Researcher: How does a small protein grip a site where charged side chains crowd around hydrophobic ones, and where covering a polar group means stripping away its water? The target is a bacterial scyllo-inositol 2-dehydrogenase (NAD(+)), and the binder is a 94-residue minibinder.

Target: MNRVRIAVIGAGAWGRNHVRTIGSLPEAALAGVCEVHPGRREEIARRYPGVLVTEDLDRVLSKADAAVVATPAATHALVAKRVIERGLPVLVEKPFALTVAEAESVAELAASRGVPVVVGHLLLYHPAIERLRAMVAQGELGEIYYLYSQRVNLGQVRPDENALWSFGPHDVSVAVHLLGHPPVRVTAHGMSYLQPGVEDVVFLTMEFESGVMAHVQMSWLDPHKERRLTVVGSKRMVVFDDMQPREKLKVYDKGVDRPPEYSSYGESLSIREGDIFIPRIPNVEPLTAELRHFVAVVQGKESPRTGVEGGIEVVSILAAASQSMAEGGRPVSLQLAGSRER

Starting binder: GKVLVKIKLTSDSGKVKEYEKEVPEEDWDPEVEEFFDELDDIFDEYGYTLTKELVEELLEELFEGAKMDLKELEEFLEGFEGEVIDVNLWPRRL

Modelled complex:
Amino acid sequence: MNRVRIAVIGAGAWGRNHVRTIGSLPEAALAGVCEVHPGRREEIARRYPGVLVTEDLDRVLSKADAAVVATPAATHALVAKRVIERGLPVLVEKPFALTVAEAESVAELAASRGVPVVVGHLLLYHPAIERLRAMVAQGELGEIYYLYSQRVNLGQVRPDENALWSFGPHDVSVAVHLLGHPPVRVTAHGMSYLQPGVEDVVFLTMEFESGVMAHVQMSWLDPHKERRLTVVGSKRMVVFDDMQPREKLKVYDKGVDRPPEYSSYGESLSIREGDIFIPRIPNVEPLTAELRHFVAVVQGKESPRTGVEGGIEVVSILAAASQSMAEGGRPVSLQLAGSRER
Amino acid sequence: GKVLVKIKLTSDSGKVKEYEKEVPEEDWDPEVEEFFDELDDIFDEYGYTLTKELVEELLEELFEGAKMDLKELEEFLEGFEGEVIDVNLWPRRL
């Protein structure tokens, strides 16, 4: 088995999770860790004796077949371009970039160099989300009518980040992933109660050309912690509840059936209430699944599941939602070419 | 001054354990505070998918950085079975 040598760039708490996970993968090897903070370098060196730990990006990249960018978000585009310029495949943690222009510039460079990019949309590697995507793709829910989600808690209020950019990437990426195409219009409303100009609660509605609607409720000012998504299809309805340890998905044989073409007057619609099925969901760490996929992409065995197109889409949707909130909830149109991009 | 640090763990069996400690402000330096903020982000993003081993590793680093007693961490984690599905962290300056 060819082991892929992976450099980890950035060793905050999340970057260390990449280091640990790469060390546990038989198909990968840790090429080294690039970290500018001397205290973090000392800690990594203590926990992983013999691993190259340095502030010198070029030194670690010279020993690598691929790299992970887990640095602060403001640096994602710059660091990713440095990796791509060396011809190395790169996994860039979310957000892909802080602006659409930055995200597009990374994608353009990657395309011109023939370098694959994976964006760290971690929830798309969640086993329950993967199962739900498969059910949708196989037509098990029938025609998707709409979906809605809650991502709420009573948590740490951040002065430089609002609830939309903090929570939104998760449910936006999941909605686009499940439906297979981006929205054409978004409307968002948010309010700042704790800090001026920092929204604590945001309601986002996404409208898709297919006629599907998605609605996302986000708040760090709520009495409960919820990580919940409901998908309503013509044949079945599914609830994903990430707060449930063993019942992540509940599949409801529920819907409204139209009568046969020759039915008599008065039997126009009927309610179906069938079984509830709770599929077994593997207990696989999403980062492990993500990194296994990344290795397969580096080896040429897979195409990026969470590539630059999805990265640009999520950033574009969040930017449009921000604009809508600033304009009092006015709808903002999106012209995202995900289907034309292939 | 002091910083009150609260940690709440919830397991996949629904068991809840809580820990709190007053830490001298000089031990809660900017590096420790930055790491704490990163932990809060990680725990908020994951929900169910964190392994107990990962949570232990991260909390050990926090305890060491803030000069908190690792024996107290061992006691806090003792008997905590299953995977961690929720971690809540609350620092408050006193």
């Amino acid at each position: 088995m060819n082991r892929v040598r992976i450099a980890v760039i950035g060793a905050g708490a999340w970057g260390r999770n990449h280091v640990r996970t790469i060390g546990s993968l038989p198909e990968a090897a840790l090429a080294g860790v690039c970290e500018v903070h001397p205290g973090r370098r000392e800690e990594i060196a203590r926990r992983y004796p013999g691993v190259l730990v340095t502030e010198d990006l070029d030194r670690v990249l010279s020993k690598a077949d691929a790299a992970v960018v887990a640095t602060p978000a403001a640096t994602h585009a710059l660091v990713a371009k440095r990796v791509i310029e060396r011809g190395l495949p790169v996994l860039v943690e979310k957000p892909f970039a802080l602006t659409v222009a930055e995200a597009e510039s990374v994608a353009e460079l990657a395309a011109s160099r023939g370098v694959p990019v994976v964006v760290g949309h971690l929830l798309l590697y969640h086993p329950a989300i993967e199962r739900l995507r498969a059910m949708v793709a196989q037509g098990e829910l029938g025609e998707i009518y709409y979906l809605y989600s809650q991502r709420v808690n009573l948590g740490q209020v951040r002065p430089d980040e609002n609830a939309l950019w903090s929570f939104g990437p998760h449910d936006v990426s999941v909605a686009v992933h499940l439906l297979g195409h981006p929205p054409v219009r978004v409307t968002a409303h948010g309010m700042s109660y704790l800090q001026p100009g920092v929204e604590d609660v945001v309601f986002l509605t996404m409208e898709f050309e297919s006629g599907v609607m998605a609605h996302v409720q986000m708040s760090w000012l709520d009495p409960h912690k919820e990580r919940r998504l409901t998908v309503v299809g013509s044949k079945r309805m599914v609830v994903f509840d990430d707060m449930q340890p063993r019942e992540k998905l509940k599949v409801y044989d529920k819907g409204v059936d139209r009568p046969p073409e020759y039915s008599s007057y008065g039997e126009s619609l009927s309610i179906r209430e069938g079984d509830i099925f709770i599929p077994r969901i593997p207990n696989v760490e999403p980062l492990t699944a993500e990194l296994r996929h990344f290795v397969a992409v580096v080896q040429g065995k897979e195409s990026p599941r969470t590539g630059v197109e999805g990265g640009i889409e999520v950033v574009s949707i969040l930017a449009a939602a921000s604009q809508s909130m600033a304009e009092g909830g006015r709808p903002v149109s999106l012209q995202l070419a995900g289907s034309r991009e292939r | 001054g002091k910083v009150l640090v609260k940690i709440k763990l919830t397991s996949d069996s629904g068991k809840v354990k809580e820990y709190e400690k007053e830490v001298p402000e000089e031990d809660w330096d900017p590096e420790v505070e930055e790491f704490f903020d990163e932990l809060d982000d990680i725990f908020d993003e994951y929900g169910y998918t964190l392994t107990k081993e990962l949570v232990e590793e991260l909390l050990e680093e926090l305890f060491e950085g803030a000069k908190m007693d690792l024996k107290e961490l061992e006691e806090f984690l003792e008997g905590f079975e299953g995977e961690v599905i929720d971690v809540n962290l609350w620092p408050r300056r006193l």

Modeller: It has to balance close packing against polar pairing. All structures and binding outcomes here are computed predictions, not measurements.

Researcher: What does E38L/D41S/D86L do to the starting binder?

Modeller: It removes two acids from helix 1 and one from strand 3, whose contacts are unknown because the start has no reliable placement on the target. The mutant ranks lower. Its placement is also uncertain, so contacts cannot explain why. The start remains the current lead.

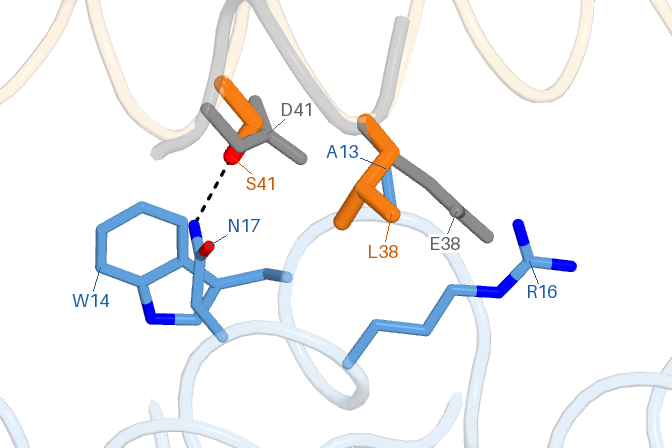
E38L/D41S near target A13, W14, R16 and N17, with the old binder laid onto the new pose, old side chains gray, new ones orange and target residues blue. Only one of the repeated predictions is pictured each time, with dashes for its possible hydrogen bonds; only those that persist from model to model count as bonds in the text.

Researcher: And D37Y/Y48T/G65E?

Modeller: Again, the old contacts are unknown. Predicted binding is greatly improved, and this becomes the current lead. Binder Y37 rests against target R158, and binder E65 forms salt bridges with target R16 and R40. Binder T48, in a loop, nestles against target residues 242 to 245 and hydrogen-bonds to D242 and K248. Any of the three changes may help settle the pose.

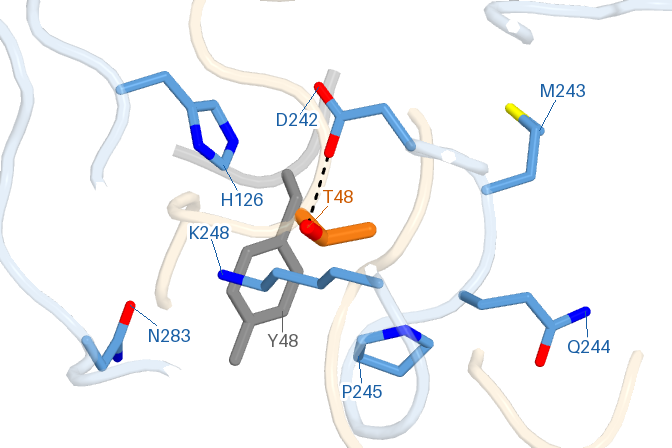
Y48T beside target D242, M243, Q244, P245 and K248.

Researcher: What about F35T/E83I?

Modeller: F35 in helix 1 covers target G12, A13 and R16, while loop residue E83 pairs with target R246. The changes are predicted to weaken binding. Threonine hydrogen-bonds to target R16 and isoleucine touches target P245, probably too little to replace a ring and a salt bridge.

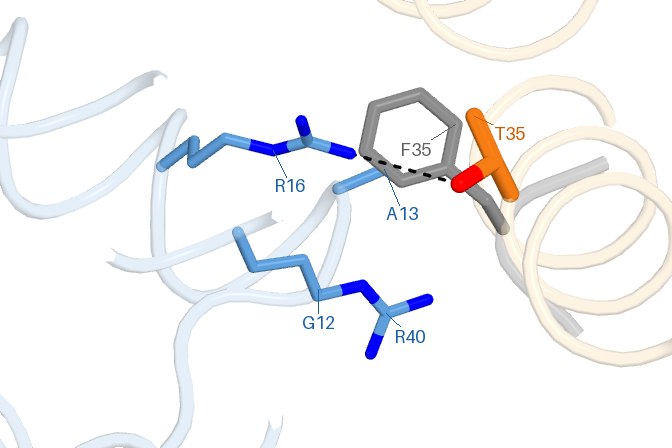
F35T beside target G12, A13, R16 and R40.

Researcher: How does E34D/D41N fare?

Modeller: In helix 1, E34 pairs with target R158, and D41 pairs with target K94 while hydrogen-bonding to W14 and H170. This mutant ranks far lower. Both salt bridges disappear: D34 only grazes target R40, and N41 keeps just the bond to target W14. Lost reach, lost charge or both could be responsible.

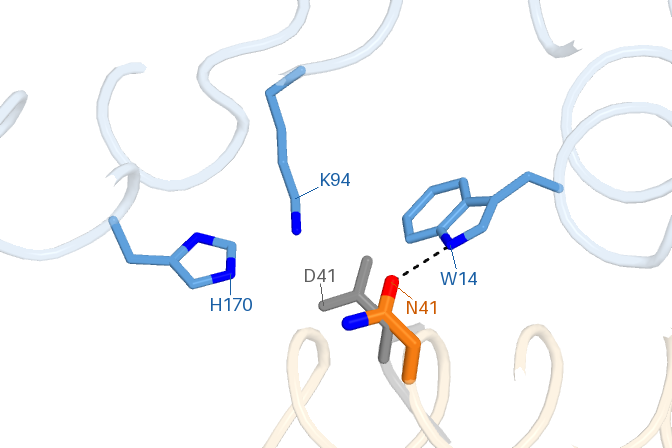
D41N among target W14, K94 and H170.

Researcher: And E45Q/I85M?

Modeller: E45 in helix 1 pairs with target K94, hydrogen-bonds to H170 and touches L122. I85 in strand 3 touches target P245 and makes a backbone bond to R227. Predicted binding is essentially unchanged. The new residues keep the packing without those polar links, suggesting the links add little net benefit.

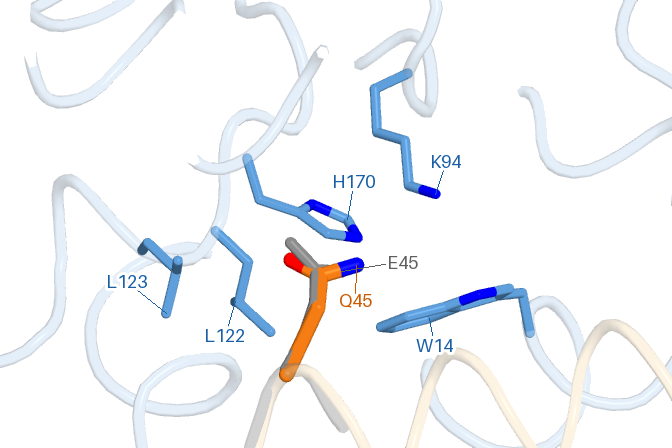
E45Q among target K94, L122 and H170.

Researcher: What happens with E38L/Y46F?

Modeller: Both lie in helix 1. E38 hydrogen-bonds to the backbone of target A13 and W14, while Y46 bonds to target N17 and E285 and leans on L122. Predicted binding is sharply reduced, and no dependable pose remains. Neither new side chain can make those bonds, a plausible cause.

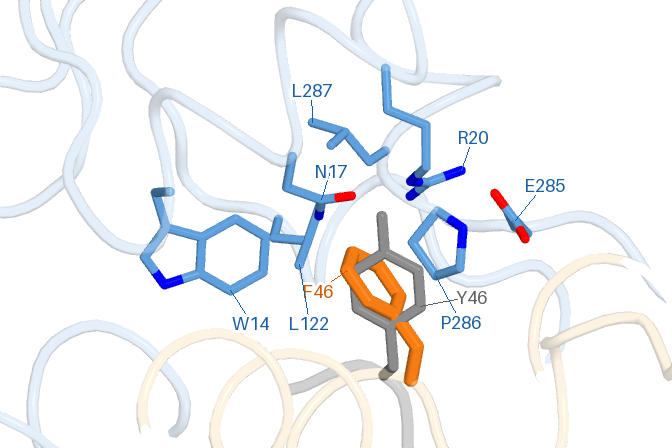
Y46F near target W14, N17, L122 and E285.

Researcher: And Y46M/T48Q?

Modeller: Y46 has those bonds to target N17 and E285, and binder T48 has its own to target D242 and K248. The mutant ranks lower. Methionine lies against target W14, L122, E285 and L287, and glutamine against target M243 and K248. The hydrogen bonds are gone, and packing apparently does not compensate.

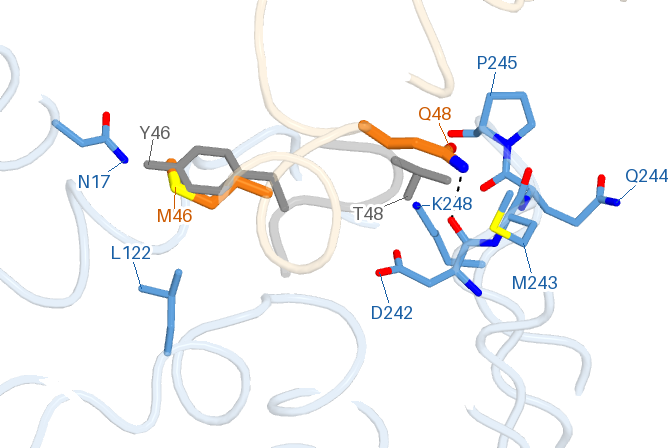
Y46M/T48Q with target N17, L122, D242, M243 and K248.

Researcher: What does P91Y do?

Modeller: P91, in strand 3, has no lasting contact with the target. The change is predicted to strengthen binding and joins the current lead. Y91 touches target Q156 and makes a backbone hydrogen bond to it. Replacing proline frees the backbone and restores its amide hydrogen, which may allow that bond.

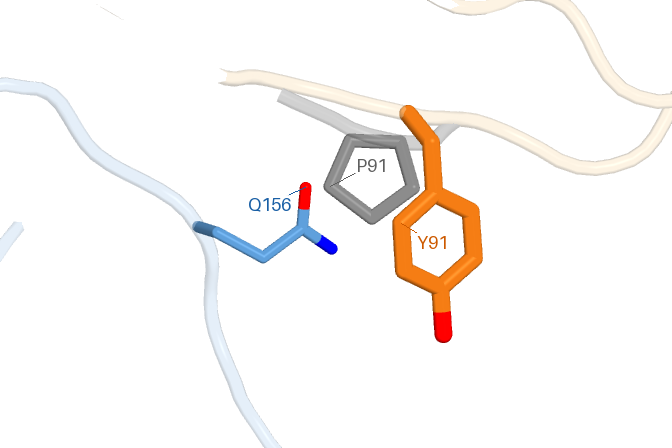
P91Y beside target Q156.

Researcher: How about Y46F/E64V/E65F?

Modeller: Y46 bonds to target N17 and E285. In helix 2, E64 pairs with target R46 and R47, though close to the acidic E43, and E65 pairs with target R16 and R40. Predicted binding is reduced. F46 still packs but loses its hydrogen bonds, V64 skims target E43, and F65 meets target R16 and E43. The lost polar links probably matter. Since a pose survives with F46 here, E38L may have contributed to its earlier loss.

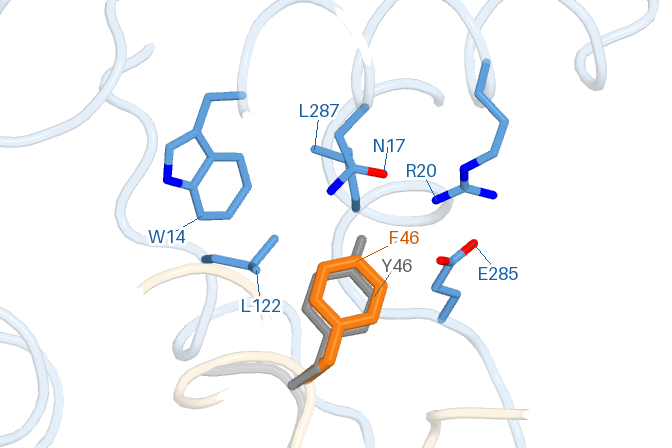
Y46F among target W14, N17, L122 and E285.

Researcher: And E34G/F35L?

Modeller: E34 pairs with target R158, and F35 covers target G12, A13 and R16. This ranks lower. Glycine makes no persistent contact, leucine reaches only target A13, and binder D41 loses its hydrogen bonds. Glycine may also loosen the helix, but the two changes cannot be separated.

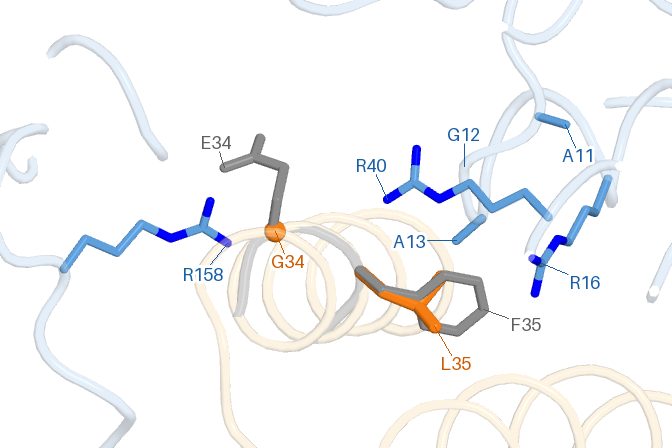
E34G/F35L near target G12, A13, R16 and R158.

Researcher: What about E57D?

Modeller: E57, in helix 2, only brushes target R20. Predicted binding stays about level. Aspartate brushes target R20 and R47, which suggests a peripheral position. The current lead keeps E57.

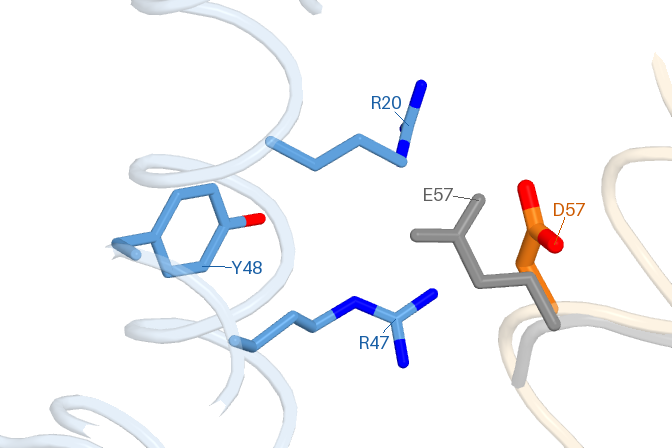
E57D near target R20, R47 and Y48.

Researcher: How does E45V/I85W compare?

Modeller: E45 has its polar links to target K94 and H170, and I85 touches target P245. The mutant ranks higher and becomes the current lead. V45 fits among target W14, L122, L123 and H170, while W85 has no stable contact. Binder D44 and V87 gain backbone bonds to target R151 and K225, respectively. Valine plausibly suits this largely hydrophobic pocket better than a charge does, though W85 could act indirectly.

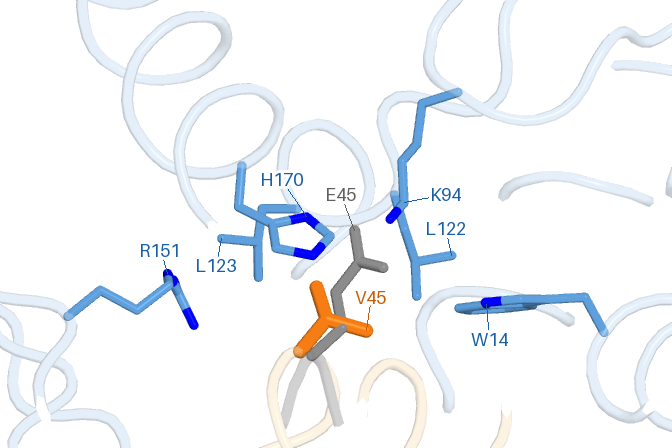
E45V among target W14, L122, L123 and H170.

Researcher: And Y37K/E60D/E65Y?

Modeller: Y37 in helix 1 lies against target Q156 and R158. In helix 2, E60 grazes target R47, and E65 pairs with target R16 and R40. Together the changes are predicted to weaken binding. K37 still touches target R158, D60 pairs with target R47, and Y65 hydrogen-bonds to target R40. Lysine beside arginine may be repelled, and the lost salt bridges could contribute.

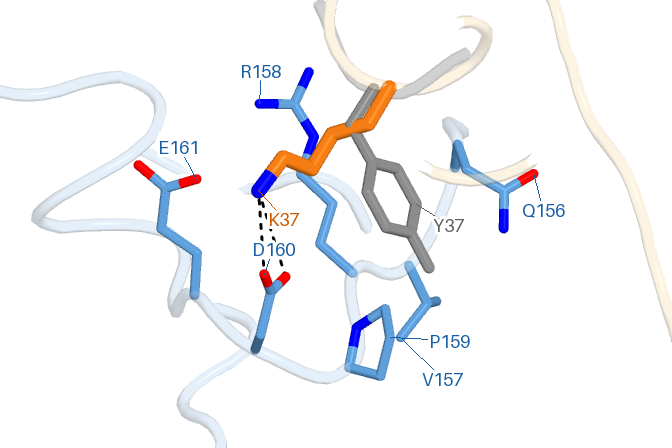
Y37K beside target Q156, R158 and D160.

Researcher: What does L54D do?

Modeller: L54, in helix 2, rests on target R20. Predicted binding is about the same. Aspartate makes no consistent contact, while binder E57 gains a salt bridge to target R47. The leucine contact seems either minor or offset.

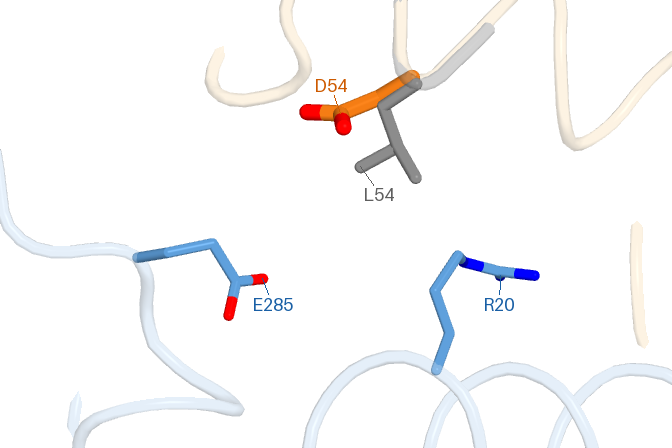
L54D near target R20 and E285.

Researcher: And Y37N/Y91S?

Modeller: Both tyrosines touch target Q156, Y91 with a backbone bond, and Y37 also meets target R158. The ranking hardly moves, so the current lead keeps both. N37 hydrogen-bonds to target Q156 and R158. S91 retains the backbone bond to target Q156 and adds another hydrogen bond. Polar contacts can apparently stand in for the rings.

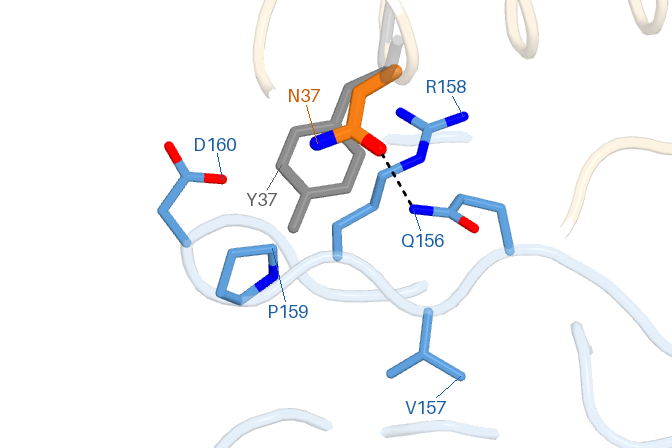
Y37N beside target Q156, V157 and R158.

Researcher: What about D41F?

Modeller: D41 links target W14, K94 and H170. Predicted binding is greatly reduced. Phenylalanine abandons all three and touches target S166 instead. This single change suggests that the spot needs a small acid, consistent with the mutant containing D41N.

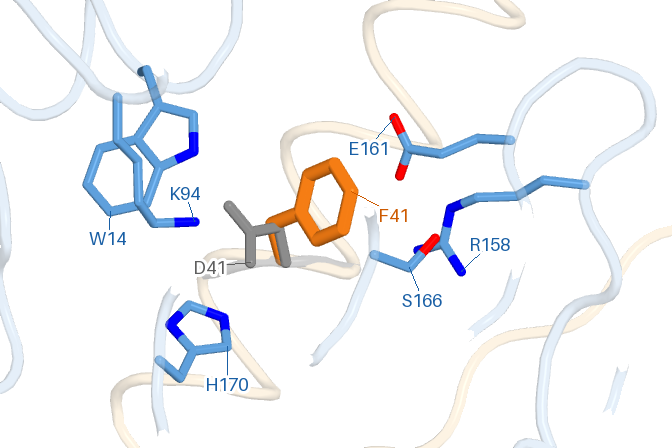
D41F with target W14, K94, S166 and H170.

Researcher: And E31D/E65H?

Modeller: E31 in helix 1 touches target H37 and makes a backbone bond to R40, while E65 pairs with target R16 and R40. Predicted binding is effectively unchanged. D31 bonds to target H37 and pairs with R40, and H65 bonds to target E43. The salt bridges of binder E65 thus seem replaceable, perhaps because another acid takes over at target R40.

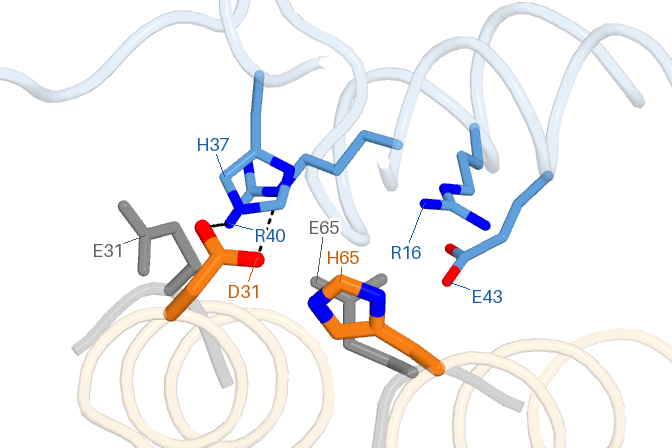
E31D/E65H among target R16, H37, R40 and E43.

Researcher: Which design ranks highest overall?

Modeller: The current lead, carrying D37Y/E45V/Y48T/G65E/I85W/P91Y. It ranks far higher than the start and has a confidently predicted interface.

Final binder: GKVLVKIKLTSDSGKVKEYEKEVPEEDWDPEVEEFFYELDDIFDVYGTTLTKELVEELLEELFEEAKMDLKELEEFLEGFEGEVWDVNLWYRRL

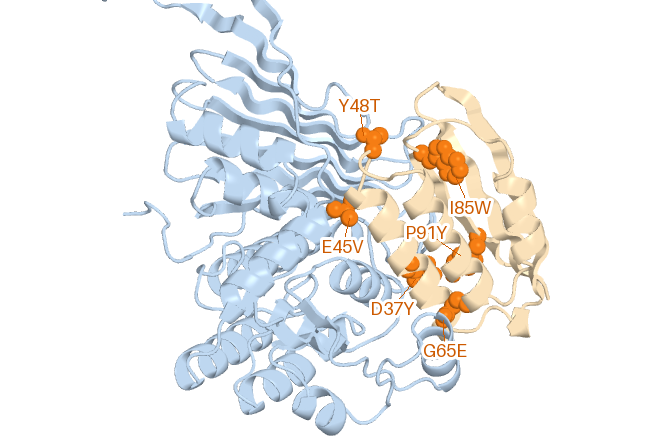
The whole final complex, with the target pale blue, the binder pale orange and side chains that differ from the start as orange spheres.

Researcher: What does this target want from a binder?

Modeller: The predictions favor an interface carried by helix 1. The clearest preference is a small acid at binder position 41, facing target W14, K94 and H170. On the less direct evidence of combined changes, they favor glutamate at 34 to reach target R158, an aromatic ring at 35, glutamate at 38 for the target backbone, a compact hydrophobic residue at 45, and tyrosine at 46 for target N17 and E285.

Beyond that helix, they favor threonine at binder position 48 against the target's D242 loop, and a residue at 91 whose backbone can bond to target Q156. Acids on helix 2 suit the target's arginines, though binder positions 54, 57 and 65 allow some latitude, and 37 accepts tyrosine or asparagine. The predictions argue against bulk or lost charge at 41, probably against a positive charge beside target R158, and against trading the hydrogen bonds at 38, 46 and 48 for packing alone.